Minibinder design against a DUF3368 domain

A loop aspartate marks this site, lying between a cluster of arginines and a stretch of largely hydrophobic helix. It belongs to the target, a DUF3368 domain-containing protein from Pseudomonadota, which is paired here with a 70-residue minibinder. Every structure and outcome below is a computed prediction, with no binding measurements behind it.

Target: MSKSLLVVDSGPLIALAKLGLLGLPGQLFGQVLVPEAVFNECLAQSQCEDAAAIRQAVASGVLCRIPADVPSEEVRATKLDPGETAAIASALARDAEILIDERQGRRSAQALGLQVIGVCGLLLLGKRAGHVQRLAPLMERLCAVGYYISPSLRSGMLAAAGECTD

Starting binder: MSELKERYKRFYEEFPRLLKRNKKEDDDDRDELQDILSVLERLLRRLPKAEEGGEGDGNDDDEDDEERKR

Computed backbone of the complex, before any changes:
Amino acid sequence: MSKSLLVVDSGPLIALAKLGLLGLPGQLFGQVLVPEAVFNECLAQSQCEDAAAIRQAVASGVLCRIPADVPSEEVRATKLDPGETAAIASALARDAEILIDERQGRRSAQALGLQVIGVCGLLLLGKRAGHVQRLAPLMERLCAVGYYISPSLRSGMLAAAGECTD
Amino acid sequence: MSELKERYKRFYEEFPRLLKRNKKEDDDDRDELQDILSVLERLLRRLPKAEEGGEGDGNDDDEDDEERKR
Repeated sequence: MSKSLLVVDSGPLIALAKLGLLGLPGQLFGQVLVPEAVFNECLAQSQCEDAAAIRQAVASGVLCRIPADVPSEEVRATKLDPGETAAIASALARDAEILIDERQGRRSAQALGLQVIGVCGLLLLGKRAGHVQRLAPLMERLCAVGYYISPSLRSGMLAAAGECTD
Repeated sequence: MSELKERYKRFYEEFPRLLKRNKKEDDDDRDELQDILSVLERLLRRLPKAEEGGEGDGNDDDEDDEERKR
């Protein structure tokens, strides 16, 4: 049995901290990897409660902090933020999926051959796997913390979750 | 473990119909749903196989071309 690996970017990780779901990725992928640059961004950019939750998730082994991988010239050419660059480099080095939401980051990762998923997709997988009770309230909370989710995407995801459609 | 794979398999079987309902939506929305399908497919390949009926050789999982290995 091989483990599925998920490398995470800082934005989605902070969002999961706000939702109280830092344990969810490990329930779905087996092992969740946080590159050093991403970890540092989470601590620098998040509120104290979110940073504390992320520190605790690393300390307890829910998240696995990993050293930086050297990005290839192709990865450096994307000119993404340091956290996104580190996440893509680490995912390529391990043939891992990547949790990333920022549009340019997603497109760059896909162009380099990675399979990408966003927070909404992760939540949907969680619902279908039986680890999330209801998707709808979690999507509302994502919107409340600044995520934009189009009405059509929300409807499609709720239908895929087996929840009431409008 | 096998319960997780069963849940993902059922979702994988349903998901293409959900994509068709959104095929005339924004390209970004369709891409995100397609991304979920791609990740789900990889997760299914990596989860332990049920032993019943499908005893196939475990070495074949990474290529998806079992019928050519004999």

Each round mutates the binder's best sequence so far, called the parent sequence, and is judged against it.

Round 1 combines Arg7Met and Phe11Tyr in helix 1 with Ile36Val in helix 2. On the target, the original side chains touch Ala129; Leu124, Leu125, Arg128 and Ala160; and Gly121 and Met157, respectively. The variant is inferior by the score and has no reliable pose. An added hydroxyl or a smaller side chain may suit these greasy surfaces poorly.

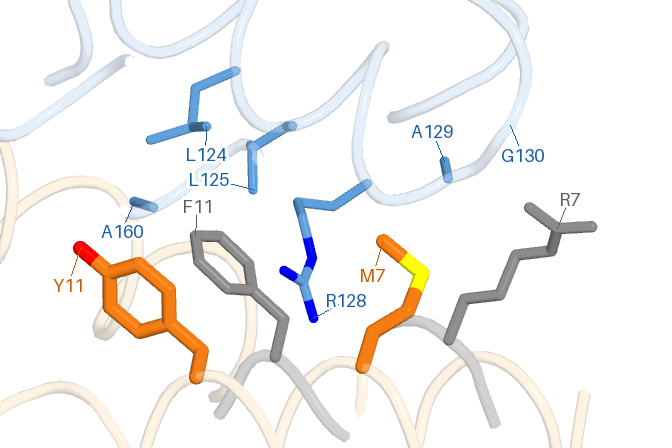
Phe11Tyr and Arg7Met overlaid on the parent pose near target Leu124, Leu125, Arg128 and Ala129, with old side chains gray, new ones orange and target residues blue. These views use one predicted model apiece and draw its polar contacts as dashes; the text follows the consensus of the predictions, so the two can differ.

Round 2 makes Glu32Leu, Leu33Glu and Arg42Phe in helix 2. Glu32 lies near the target's like-charged loop aspartate, Asp101. Leu33 rests on target Leu153 and Met157, and Arg42 forms salt bridges with target Asp95 and Glu97. The set is predicted to be damaging, and its placement is uncertain. Putting a charge against hydrophobic residues is one plausible cause.

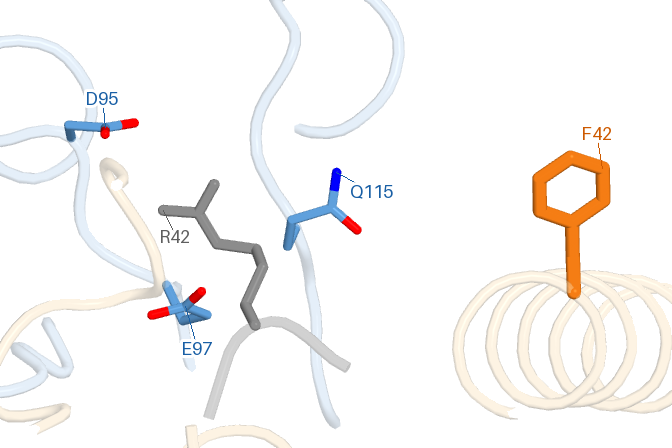
Arg42Phe overlaid on the parent pose beside target Asp95, Glu97 and Gln115.

Round 3 brings Tyr8Phe in helix 1 and Asp28Asn and Leu43Ala in helix 2. The old residues meet the target at Ala129, at Arg103 and Arg107, and at Phe29, in that order. This variant is inferior by the score, with no dependable model of the complex. Neutralizing Asp28 and trimming Leu43 could each cost an interaction.

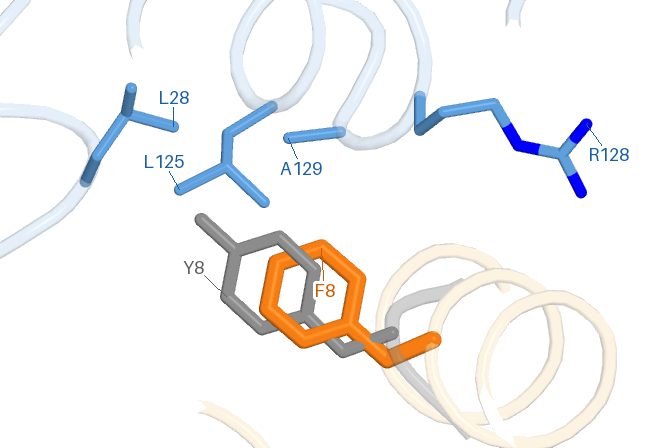
Tyr8Phe overlaid on the parent pose near target Leu125, Arg128 and Ala129.

Round 4 tests Arg42Ile alone, replacing the partner of target Asp95 and Glu97. It is predicted to be severely damaging, and no convincing pose emerges. The starting design may depend on these salt bridges to hold its position.

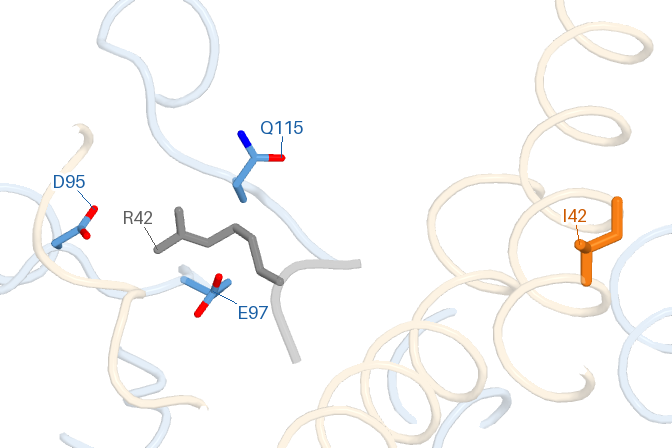
Arg42Ile overlaid on the parent pose beside target Asp95, Glu97 and Gln115.

Round 5 makes Asp35Ala in helix 2, where the aspartate pairs with target Arg106, hydrogen-bonds to Gln110 and lies against Val116. The mutation is predicted to be advantageous and enters the parent sequence. Alanine only grazes Arg106 and Val116, while binder Tyr8 gains a hydrogen bond to the backbone of target Leu125. Perhaps shielding the carboxylate from water costs more than its bonds repay, or a smaller residue lets the binder settle differently.

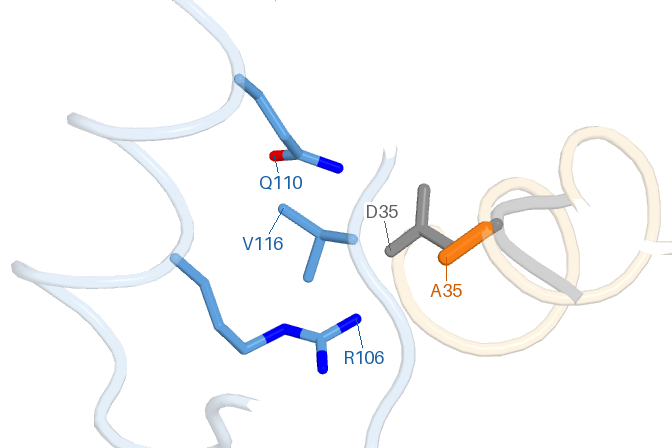
Asp35Ala with target Arg106, Gln110 and Val116.

Round 6 combines Asp31Glu, Glu32Tyr and Ser38Asn in helix 2. Asp31 skims target Arg106 and Gln110, and Ser38 skims Gln115. Glu32 now pairs with target Arg106 but remains close to Asp101. The variant is far superior by the score, and all three mutations are kept. Tyr32 hydrogen-bonds to target Asp101 and the Cys120 backbone, and packs against Arg106, Gly118, Cys120 and Leu153. The other two positions stay peripheral. Trading charge repulsion for a hydrogen bond and ring packing is the likeliest explanation, though the tyrosine is not tested alone.

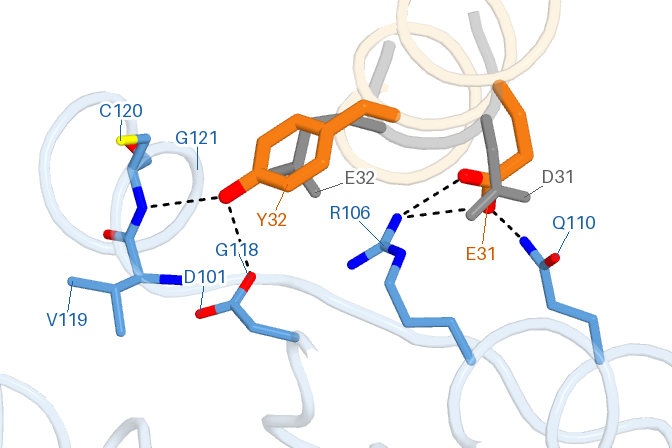
Glu32Tyr and Asp31Glu with target Asp101, Arg106, Gln110 and Cys120.

Round 7 pairs Tyr32Glu, which removes that ring from beside target Asp101, with Leu40Pro, at a helix 2 residue resting on target Leu125. Together they are predicted to be severely damaging, leaving no trustworthy pose. Glutamate probably restores the repulsion, and proline may also break the helix.

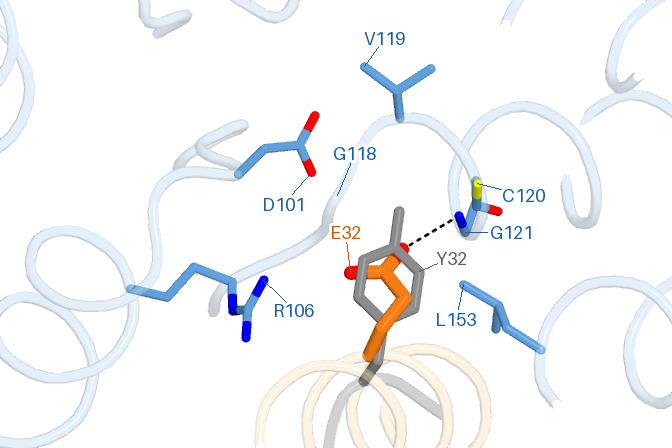
Tyr32Glu with target Asp101, Arg106, Cys120 and Leu153.

Round 8 makes Phe11Trp, Tyr32Leu and Asn38Tyr. Phe11 sits on the target patch around Leu124, Tyr32 bonds to target Asp101, and Asn38 hardly reaches target Gln115. By the score the variant is far inferior, and it cannot be placed with confidence. Leucine lacks the hydrogen-bonding hydroxyl, and tryptophan may be too bulky for its patch.

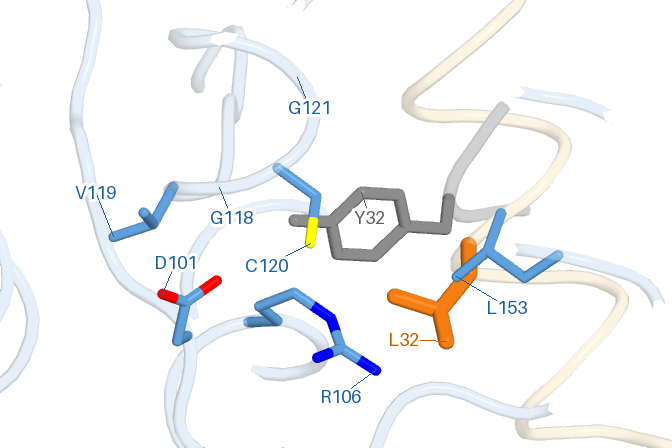
Tyr32Leu with target Asp101, Arg106, Cys120 and Leu153.

Round 9 makes Tyr8Leu and Glu14Asp in helix 1. Tyr8 contacts target Leu125, Arg128 and Ala129, and Glu14 pairs with Arg128. The pair is predicted to be tolerated, with no real gain, so the parent sequence stands. Leu8 touches only target Ala129, while Asp14 keeps the salt bridge. The tyrosine's backbone hydrogen bond therefore seems dispensable.

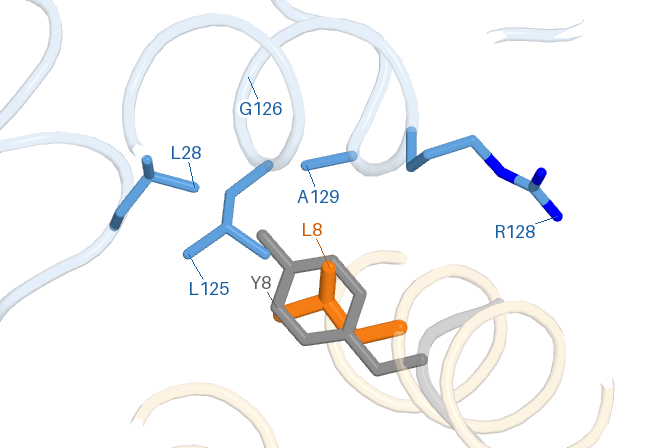
Tyr8Leu with target Leu125, Arg128 and Ala129.

Round 10 combines Leu18Val, at a helix 1 residue touching target Ala160, with Lys24Ile, at a loop residue with no lasting contact. The result is superior by the score, and both carry forward. Val18 reaches target Ala159 as well as Ala160, and Ile24 brushes Ser152 and Gly156. A compact side chain may fit the flat alanine surface better, but either mutation could be responsible.

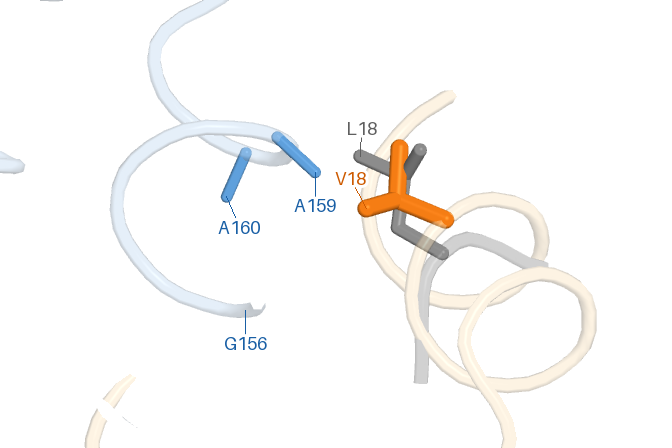
Leu18Val with target Gly156, Ala159 and Ala160.

Round 11 joins Glu14Asp, at the partner of target Arg128, to Val39Ile in helix 2, where valine nestles among target Phe29, Glu97, Gln115 and Ile117. The combination is predicted to be damaging. Asp14 keeps its salt bridge and Ile39 adds target Val116, but binder Tyr8 and Tyr32 each lose a hydrogen bond to the target backbone. Since Asp14 passes in round 9, the likelier cause is isoleucine crowding a snug site.

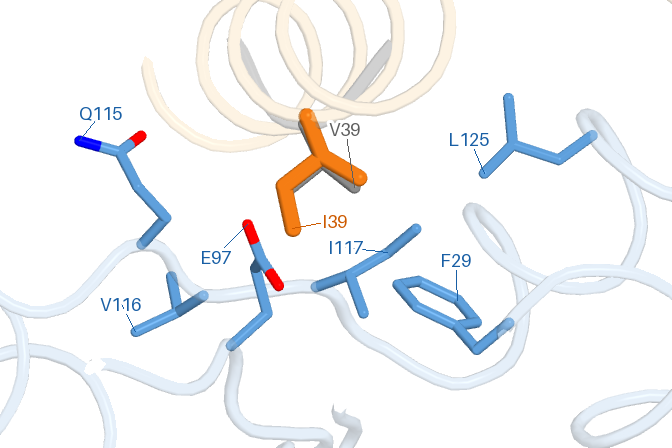
Val39Ile with target Phe29, Glu97, Gln115, Val116 and Ile117.

Round 12 makes Phe15Met in helix 1, Asp28Glu in helix 2 and Leu47Val in a loop. Phe15 covers target Leu124 and Ala160, Asp28 bridges target Arg103 and Arg107, and Leu47 has no stable contact. The score is essentially level, and none is adopted. Met15 only brushes Leu124, Glu28 retains Arg103, and Val47 stays clear of the target. Keeping the negative charge may be enough at position 28.

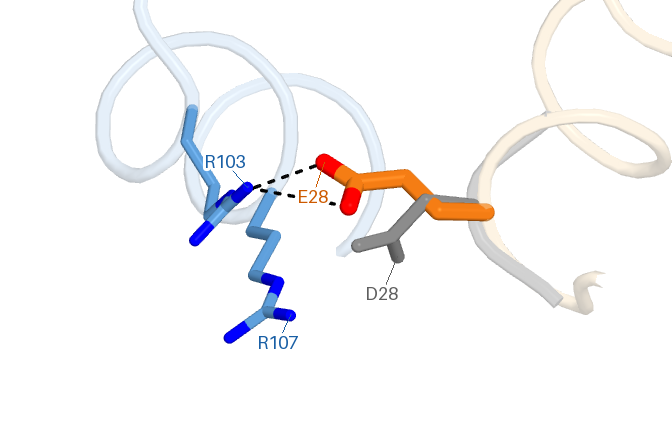
Asp28Glu with target Arg103 and Arg107.

Round 13 pairs Tyr12Phe, at a helix 1 position with no persistent target contact, with Leu40Ala, at the residue lying on target Leu125. The variant is far inferior by the score. Phe12 likewise makes no contact, Ala40 scarcely reaches Leu125, and binder Tyr8 loses its hold on the target. Lost hydrophobic bulk at position 40 would fit both this result and round 7, although Tyr12 might support the binder's own fold.

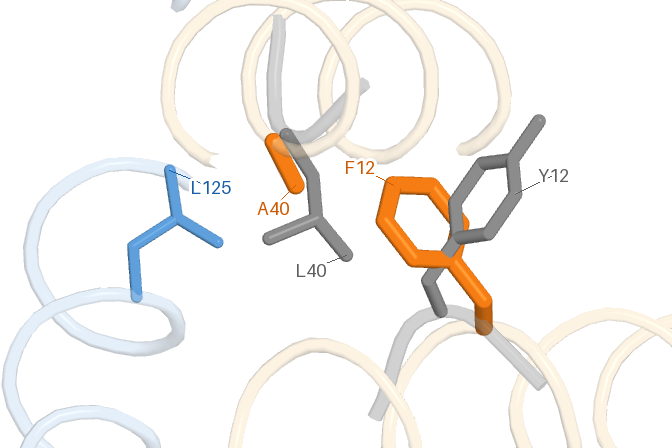
Leu40Ala and Tyr12Phe with target Leu125.

Round 14 makes Leu4Met in helix 1, Ile24Leu in the loop and Arg42Val. On the target, Leu4 touches Ala129, Ile24 skims Ser152 and Gly156, and Arg42 pairs with Asp95 and Glu97. The trio is predicted to be tolerated but brings no gain and is not kept. Met4 adds target Leu28, Leu24 lies against Ser152 and Leu153, and Val42 keeps only packing on Glu97. The contrast with round 4 suggests that contacts gained here or in earlier rounds can offset the lost salt bridges.

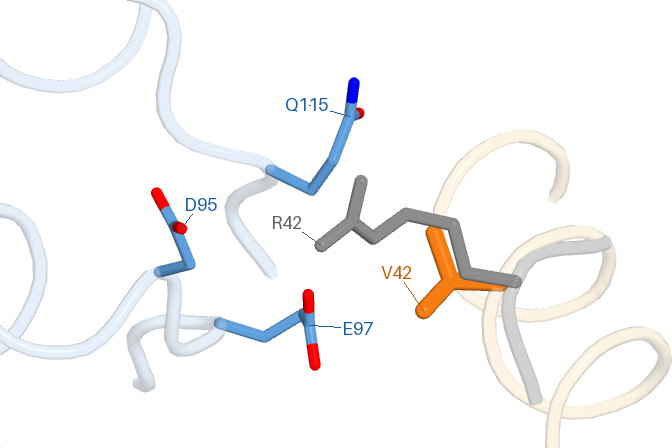
Arg42Val with target Asp95, Glu97 and Gln115.

Round 15 combines Phe11Ala and Asp28Glu. Phe11 spans target Leu124, Leu125, Arg128 and Ala160, while Asp28 pairs with target Arg103 and Arg107. The variant is inferior by the score. Glu28 keeps both salt bridges, but Ala11 retains only Arg128, which points to the missing ring.

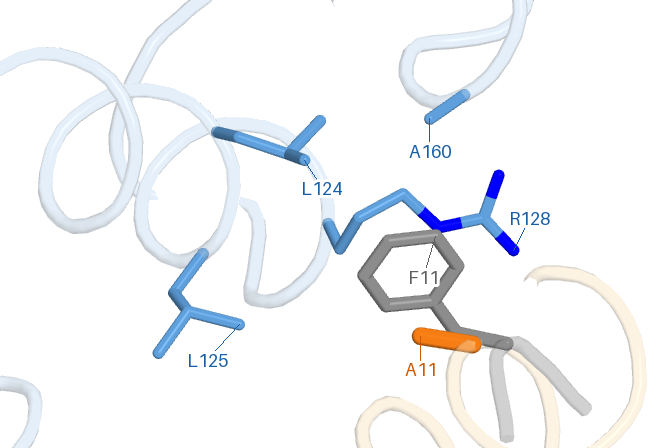
Phe11Ala with target Leu124, Leu125, Arg128 and Ala160.

Round 16 applies Phe11Ala alone, taking the ring off the same patch. This is predicted to be damaging. Alanine again touches only target Arg128, supporting the inference that the hydrophobic surface needs covering.

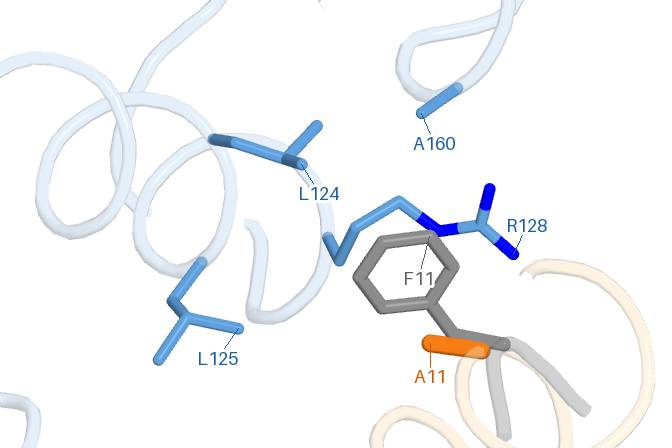
Phe11Ala alone with target Leu124, Leu125, Arg128 and Ala160.

The best design is the round 10 sequence, carrying Leu18Val, Lys24Ile, Asp31Glu, Glu32Tyr, Asp35Ala and Ser38Asn. It is far superior to the start by the score, and its interface is modelled with confidence.

Final binder: MSELKERYKRFYEEFPRVLKRNKIEDDDDREYLQAILNVLERLLRRLPKAEEGGEGDGNDDDEDDEERKR

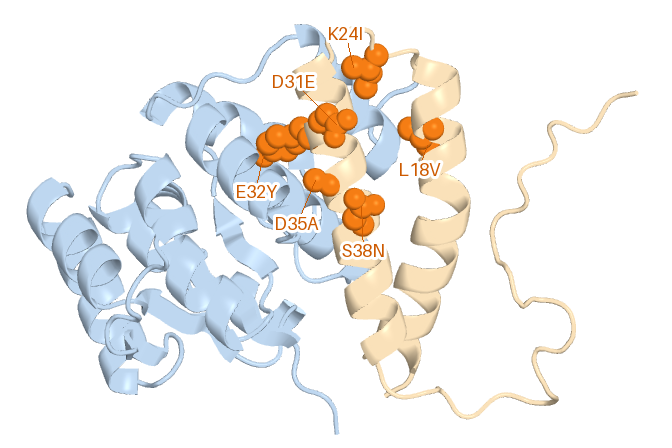
The whole final complex, with the target pale blue, the binder pale orange and side chains that differ from the start as orange spheres.

The predictions favor a binder with a hydrophobic center and matched charges at its edges. Phe11 and Leu40 cover the target's Leu124 and Leu125 patch, with Leu33 and Ile36 against target Met157. Position 32 favors tyrosine, which offers target Asp101 a hydrogen bond while packing nearby. Small nonpolar residues suit the tighter spots: alanine at 35, valine at 39 and possibly valine at 18. Acids at 14 and 28 match the target's arginines, and Arg42 matches its Asp95 and Glu97, though that pairing appears replaceable in the improved design. The predictions argue against acids at 32 or 35 and alanine at 11 and, on evidence from combined mutations only, against charge at 33, extra bulk at 11 or 39, and alanine or proline at 40.